# Mutating a minibinder against a TetR/AcrR family regulator

The target was a TetR/AcrR family transcriptional regulator from Bacillota.

Target sequence: MRYLMNQTEKSKITHNELLKAAHSLFIEQGFNHTTITDIVTRAGYSTGIFYKHYKTKTDILVELWTNYIESSCLKSIVRIQETNATLEETLSSILISVKKFRDNPIYKYYAEALIENDINDSTPPATRAFQKTLVYILRKENPSASEIRLNTYASAIHSIINAVAESNYSNLDYDFDETTTLEILISIVKEI

Starting 94-residue binder: DIEDFVDSDPGNARDALEELLDELADAIRRGDEERVRRTKFLIFRLLLVMLRRLRDIARRGDDDDGDDEELRSLYRFFKNFNVRFAVVEALSPD

In silico complex, binder last:
Amino acid sequence: MRYLMNQTEKSKITHNELLKAAHSLFIEQGFNHTTITDIVTRAGYSTGIFYKHYKTKTDILVELWTNYIESSCLKSIVRIQETNATLEETLSSILISVKKFRDNPIYKYYAEALIENDINDSTPPATRAFQKTLVYILRKENPSASEIRLNTYASAIHSIINAVAESNYSNLDYDFDETTTLEILISIVKEI
Amino acid sequence: DIEDFVDSDPGNARDALEELLDELADAIRRGDEERVRRTKFLIFRLLLVMLRRLRDIARRGDDDDGDDEELRSLYRFFKNFNVRFAVVEALSPD
Repeated sequence: MRYLMNQTEKSKITHNELLKAAHSLFIEQGFNHTTITDIVTRAGYSTGIFYKHYKTKTDILVELWTNYIESSCLKSIVRIQETNATLEETLSSILISVKKFRDNPIYKYYAEALIENDINDSTPPATRAFQKTLVYILRKENPSASEIRLNTYASAIHSIINAVAESNYSNLDYDFDETTTLEILISIVKEI
Repeated sequence: DIEDFVDSDPGNARDALEELLDELADAIRRGDEERVRRTKFLIFRLLLVMLRRLRDIARRGDDDDGDDEELRSLYRFFKNFNVRFAVVEALSPD
């Protein structure tokens, strides 16, 4: 039995196919070496169709990264809810996830795009999604904390997690390592 | 001592982090891996000290207007810092 898709459903399929084509090409040949013509040819569409969905290939890049982070954040929250994870297990899992984000080859292209856009928006969508995950964890440990307190601590903890994710401190004969960092973070999270 | 430095003036930590980001960018551009690692470690330590200050603010909790204003200022700082830190790290060739 064949059924007819409406124009909105066809547009969503086209949109997702452009995203997949762009993602593959960015991985295969790099962002700078990928043209709009390359993307639409890979996806099986015209250049005119591209401009119905995006103004630039940078718009696709931002959406790819945002989707990746939002999906990872949702999976983390679901896992926390399902596994009754301890705070230590939760924070350790987040650190692993952030290191994995850094291994995604799209990350460098996304960071460079932030430079080019002269950042006036201090809270990109991907950053907001990660912030919401940290707020969820903090609220679980501090049910009565105000929203501004939760948001401020989440943003500060985000800074520390990013600093640790580059994880070369063991090469410098310092006492700080990932285990020590996790112990300090746990102590702070329990008392905000 | 970093803790004493922050304790003497809360603005010291923010100024120091901004200077450390400039130092990190310079070290990356020059390929000075030792300075990159050392600068990242200093950023990390300073961020931990600032997080302890936030906990101290939380514990005082008696002046909602003053605490809210300071927390909002720190929130804006950390949001901006997180974006700038990502930008500086993107300068790395790897």

All structures and binding effects described here were predicted from computer models, not measured.

## R72G

Binder R72, in helix 4, rested against target I148. Following R72G, the target was predicted to be bound less well than by the reference, the best design so far and at this point the starting one. Glycine hardly reached I148, and its flexibility may also have weakened the helix. The mutation was dropped.

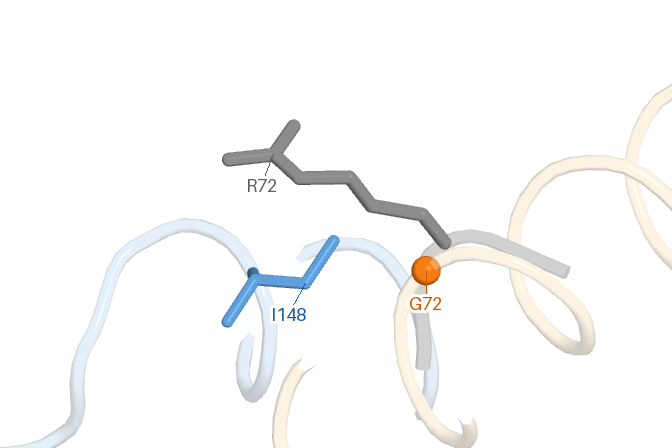
R72G beside target I148, with the old side chain in gray, the new one in orange and target residues in blue. Throughout, dashed lines are the polar contacts of just the one model drawn; a bond that most other predictions lack is treated as absent in the text.

## F41L

In binder helix 3, F41 lay against target Y174 and F176. In summary, F41L moved predicted binding neither up nor down. Leucine kept the F176 contact and gave up Y174, suggesting that a smaller hydrophobic group sufficed. The reference stayed.

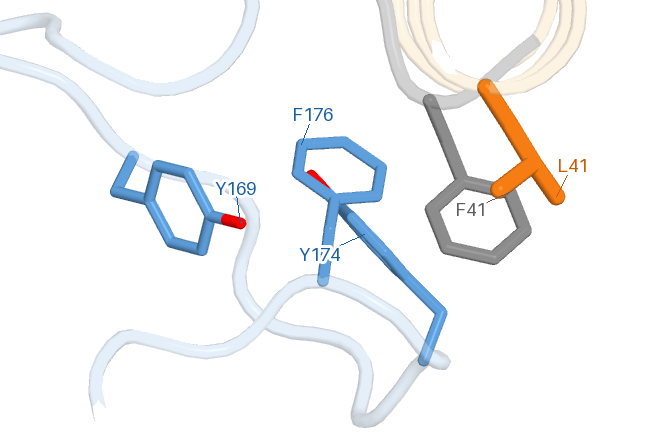
F41L with target Y169, Y174 and F176.

## L54Y/N82R/A90P

Binder L54, in helix 3, contacted target T152 and Y153. In helix 4, N82 hydrogen-bonded to target S159 and the S155 backbone, and A90 touched target A111. The prediction flagged this mutant as probably far looser than the reference, and it was discarded. It could not be placed reliably on the target. Crowding by the larger side chains or a helix disrupted by proline could each have been responsible.

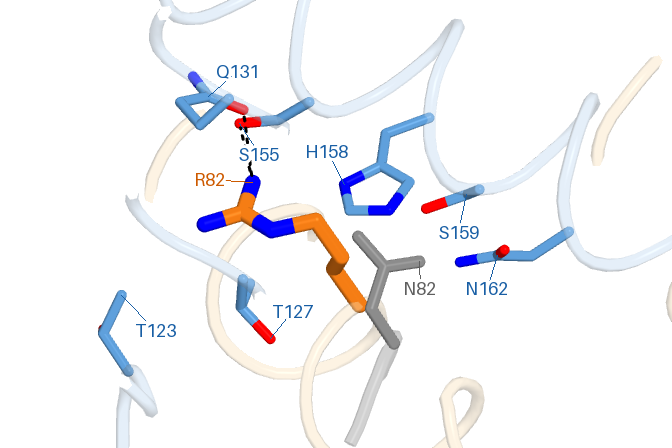
N82R with target residues including S155, H158, S159 and N162.

## K79E/F81D

In binder helix 4, K79 hydrogen-bonded to target T123, and F81 covered target S159. The modelled interaction lost a great deal of strength against the reference, which was kept. No trustworthy binding arrangement emerged. Burying an aspartate where a phenyl ring had been would be costly, but the two new acids were not tested separately.

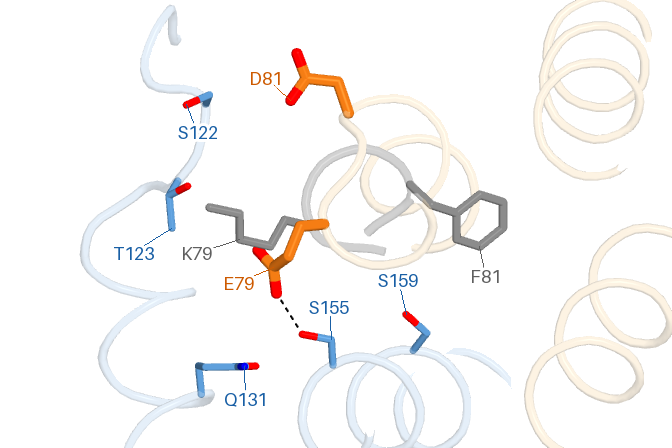
K79E/F81D with target S122, T123, Q131, S155 and S159.

## F41R

Binder F41, the neighbor of target Y174 and F176, was next replaced by arginine. After this change, the target was expected to be bound about as well as by the reference. Arginine traded the aromatic contacts for a salt bridge to target D175. Like F41L, it was not adopted, and together they suggested a tolerant position.

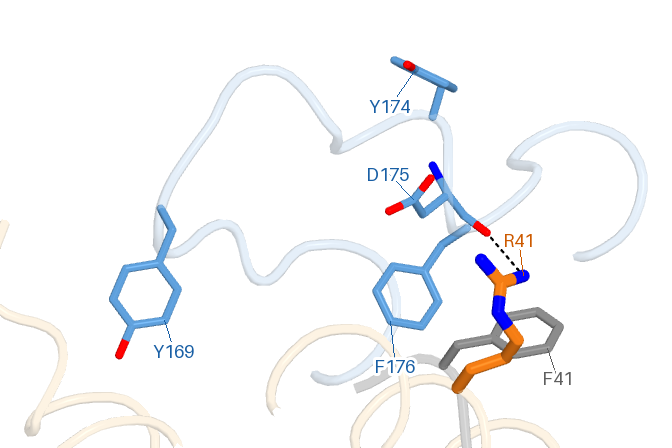
F41R with target Y169, Y174, D175 and F176.

## F44Y

Binder F44, in helix 3, sat against the hydrophobic target residues I160, V164 and F176. For F44Y, the direction of predicted binding was upward. Tyrosine preserved those contacts, added target A163 and hydrogen-bonded to target T181. Its hydroxyl had apparently found a polar partner at the edge of a greasy patch without sacrificing the ring's packing. This mutant became the reference.

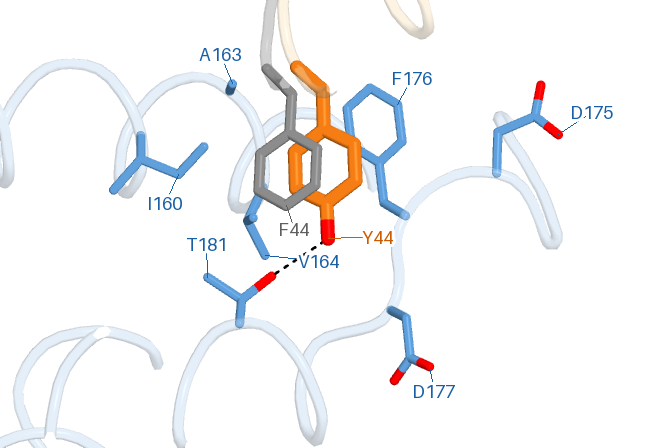
F44Y with target residues including I160, V164, F176 and T181.

## L47Y/D68E/F85Q

Binder L47, in helix 3, touched target S159 and I160. In helix 4, D68 grazed target I148, and F85 lay over target N162 and A163. The prediction marked this mutant as much looser than the reference, so it was set aside.

Y47 reached further, to target A163 and F176, and hydrogen-bonded to the I160 backbone, while E68 settled against I148. However, Q85 only brushed A163, and binder Y44 lost target V164. The added contacts may not have repaid the loss of the ring at 85 or crowding near Y44.

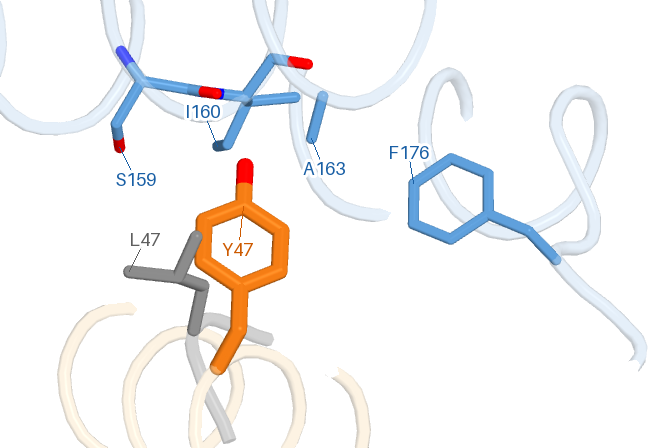
L47Y with target S159, I160, A163 and F176.

## K79N/E89R/S92R

In the reference, binder K79 made only glancing contact with target T123 and S155. Binder E89, late in helix 4, formed a salt bridge with target R102 but lay near the like-charged E166. Binder S92, in the following loop, skimmed target K108. The modelled interaction of the triple mutant gained strength over the reference, and all three mutations were carried forward.

N79 hydrogen-bonded to target Q131. R89 reversed the charge pairing, bridging to E166 while sitting near R102, and also touched target N162. R92 found no lasting partner in this model. The new polar pairings plausibly helped, though no single mutation could be credited.

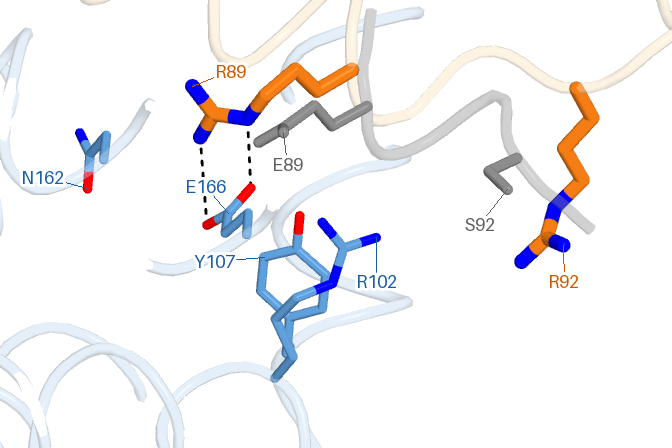
E89R/S92R with target R102, Y107, N162 and E166.

## D62A/F78P/A90F

Binder D62 lay in a loop with no persistent target contact. In helix 4, F78 rested on target S155 and A156, and A90 on target A111 and I115. With these mutations, the target was predicted to be bound far less well than by the reference, and they were rejected.

F90 contacted target Y107, K108 and A111, but A62 remained unengaged and P78 made no sustained contact. Binder L71 and R72 also lost interactions. Proline probably both removed a useful ring and distorted helix 4.

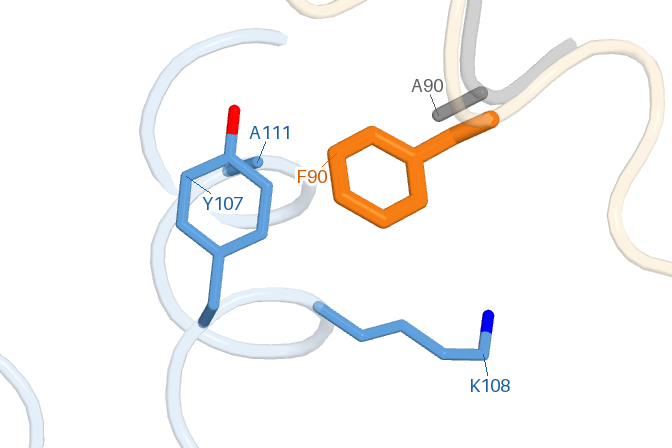
A90F with target Y107, K108 and A111, the old binder overlaid on the new pose.

## R45T/L51K

In binder helix 3, R45 had no regular target partner, whereas L51 nestled among target Y153, I157, I160 and I188. Overall, predicted binding went sharply downward, and the reference stood.

T45 stayed unengaged. K51 kept I188 and formed a salt bridge with target E191, but left the rest of the pocket, and the binder moved on the target. The ion pair seemed a poor substitute for buried hydrophobic surface.

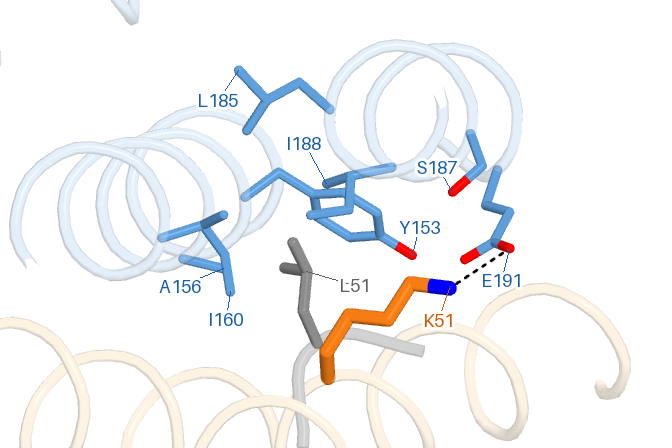
L51K with target residues including Y153, I160, I188 and E191.

## Y44Q/R45Y/L48F

Binder Y44 contacted target V164, Y169 and F176 and hydrogen-bonded to T181. Along the same helix, R45 had no partner, and L48 touched target I160 and I184. This combination was predicted to bind more loosely than the reference, and was not kept.

Q44 only skimmed the surface and lost the T181 bond, while neither Y45 nor F48 held a contact. Removing the ring at 44 may have unseated this stretch of helix.

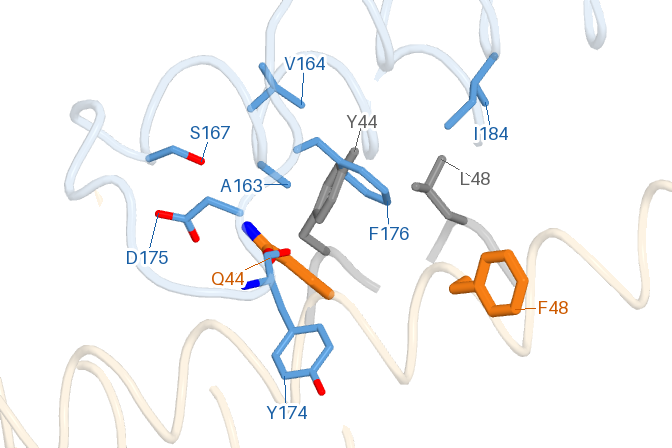
Y44Q/L48F with target residues including V164, F176 and I184.

## K40V/L48F

Binder K40, in helix 3, lay against target Y169, with a backbone hydrogen bond between them, and L48 again started beside target I160 and I184. The interaction was computed to gain strength over the reference, which this mutant replaced.

V40 sat against target E166 and S167. With Y44 present, F48 now contacted I160 and I184, perhaps filling that hydrophobic surface more fully than leucine. Binder N82 also gained a hydrogen bond to target H158. Neither mutation was tested alone, but the contrast with the previous mutant suggested that F48 depended on its neighbors.

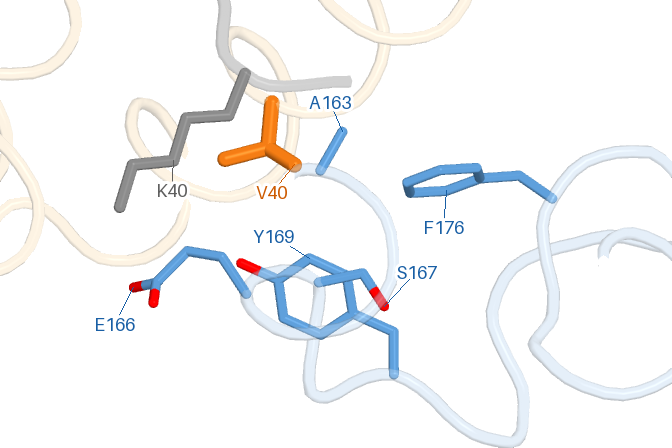
K40V with target A163, E166, S167, Y169 and F176.

## V83L/D94N

Binder V83, in helix 4, fitted against target L114 and P124, and the terminal D94 formed a salt bridge with target R102. Following V83L/D94N, weaker binding was expected than for the reference, which was retained. L83 kept L114 but lost P124, and neutral N94 no longer held R102. Either a poorer fit or the missing charge could have explained the decline.

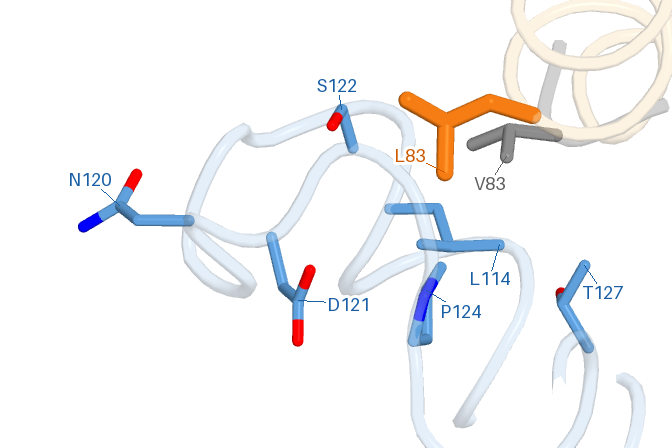
V83L with target residues including L114, S122 and P124.

## F85L/A90N/R92S

Binder F85 touched target N162 and E166, and A90 met target Y107 and K108. In the current reference, binder R92 bridged to target E166 and made backbone hydrogen bonds with R102 and K108. The net direction of predicted binding was downward, so the mutant was dropped.

L85 contacted target N162 and A163, and N90 hydrogen-bonded to Y107, but S92 came away from the target. Losing the arginine's interactions was a plausible cost, as was shrinking residue 85.

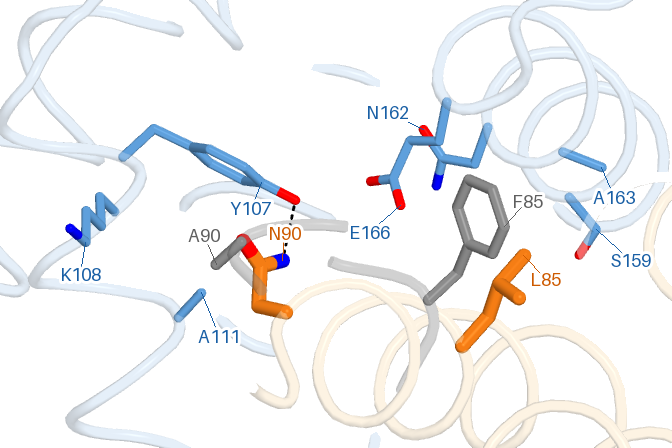
F85L/A90N with target residues including Y107, A111, N162 and E166.

## D62G

Binder D62, in the loop between helices 3 and 4, still had no stable target partner. D62G was flagged as probably indistinguishable from the reference in predicted binding. Glycine made no contact either, as fitted a position away from the interface. The aspartate was kept.

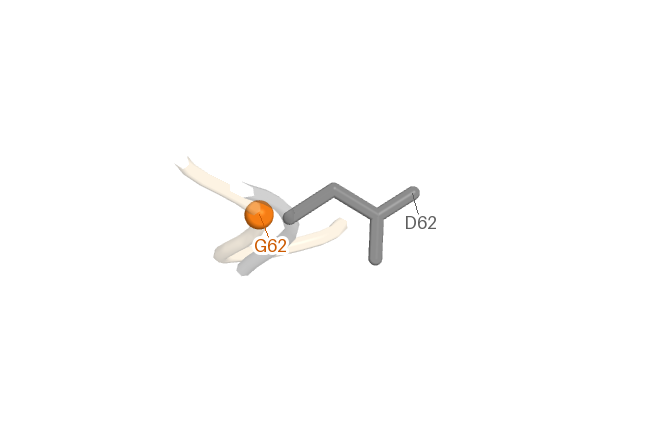
D62G, with no target residue near enough to be drawn.

## F48L/F81P

Binder F48 lay on target I160 and I184, and binder F81 on target S159. The predicted interaction fell far below the strength of the reference, and the mutant was discarded. It had no dependable modelled position on the target. Since earlier references had accommodated L48, proline within helix 4 was the likelier cause.

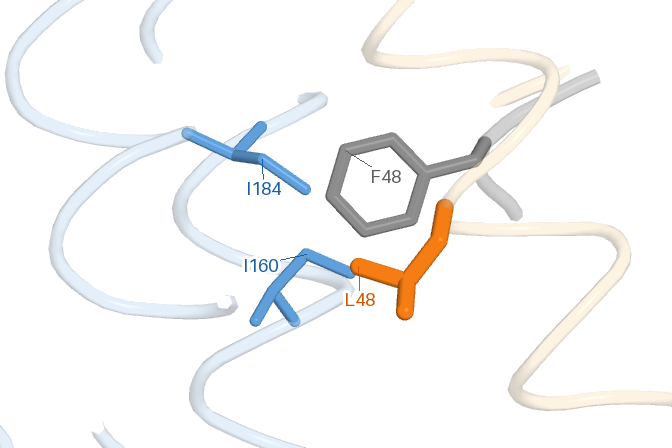
F48L with target I160 and I184.

## Y44F/R89E/R92S

These mutations restored three starting residues. Binder Y44 had contacted target F176 and hydrogen-bonded to T181. Binder R89 and R92 had both bridged to target E166, and R89 had also hydrogen-bonded to the target backbone at V98 and K99. After the reversions, the target was predicted to be bound far more weakly than by the reference, which stayed.

The binder settled in a different position. F44 lacked the T181 bond, S92 disengaged, and E89 paired with target R102 but again faced the negative E166. This agreed with the earlier gain from F44Y and supported, without isolating, a role for the arginines.

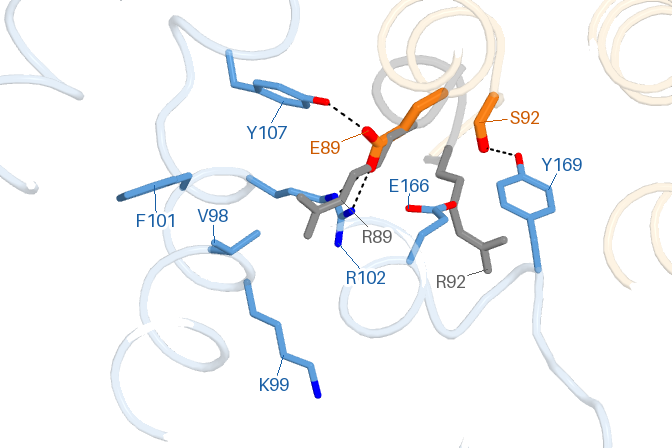
R89E/R92S with target residues including V98, K99, R102 and E166.

## The final design and what the target wants

The best design carried K40V/F44Y/L48F/K79N/E89R/S92R. It was predicted to bind far better than the starting design, through a confidently modelled interface.

Final sequence: DIEDFVDSDPGNARDALEELLDELADAIRRGDEERVRRTVFLIYRLLFVMLRRLRDIARRGDDDDGDDEELRSLYRFFNNFNVRFAVVRALRPD

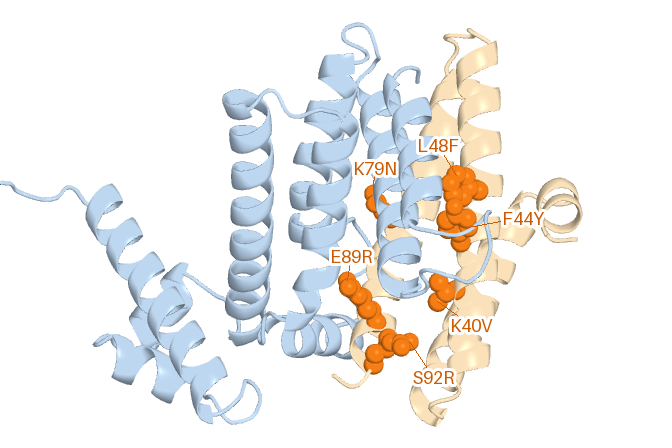
The final complex, with the target in pale blue, the binder in pale orange and side chains that differ from the start as orange spheres.

On binder helix 3, the predictions favored hydrophobic side chains at 47, 48 and 51, facing target Y153, I160, I184 and I188. They favored tyrosine at 44, where the ring met target F176 and the hydroxyl reached T181, the only gain traced to a single mutation. Valine at 40 and phenylalanine at 48 were favored as a pair, while position 41 accepted leucine or arginine.

On helix 4, the favored designs kept arginine at 72 against target I148, valine at 83 beside L114 and P124, and aromatic rings at 78, 81 and 85 along the target surface from S155 to E166. Asparagines at 79 and 82 supplied hydrogen bonds, the former to Q131 and the latter around H158 and S159. Near the binder's C terminus, arginines at 89 and 92 paired with target E166, and aspartate at 94 with R102.

The predictions argued against glycine or proline in helix 4, charges at the packing positions 51 and 81, and glutamine in place of the rings at 44 and 85. Most of these warnings came from combined mutations, so they remained inferences about the individual residues.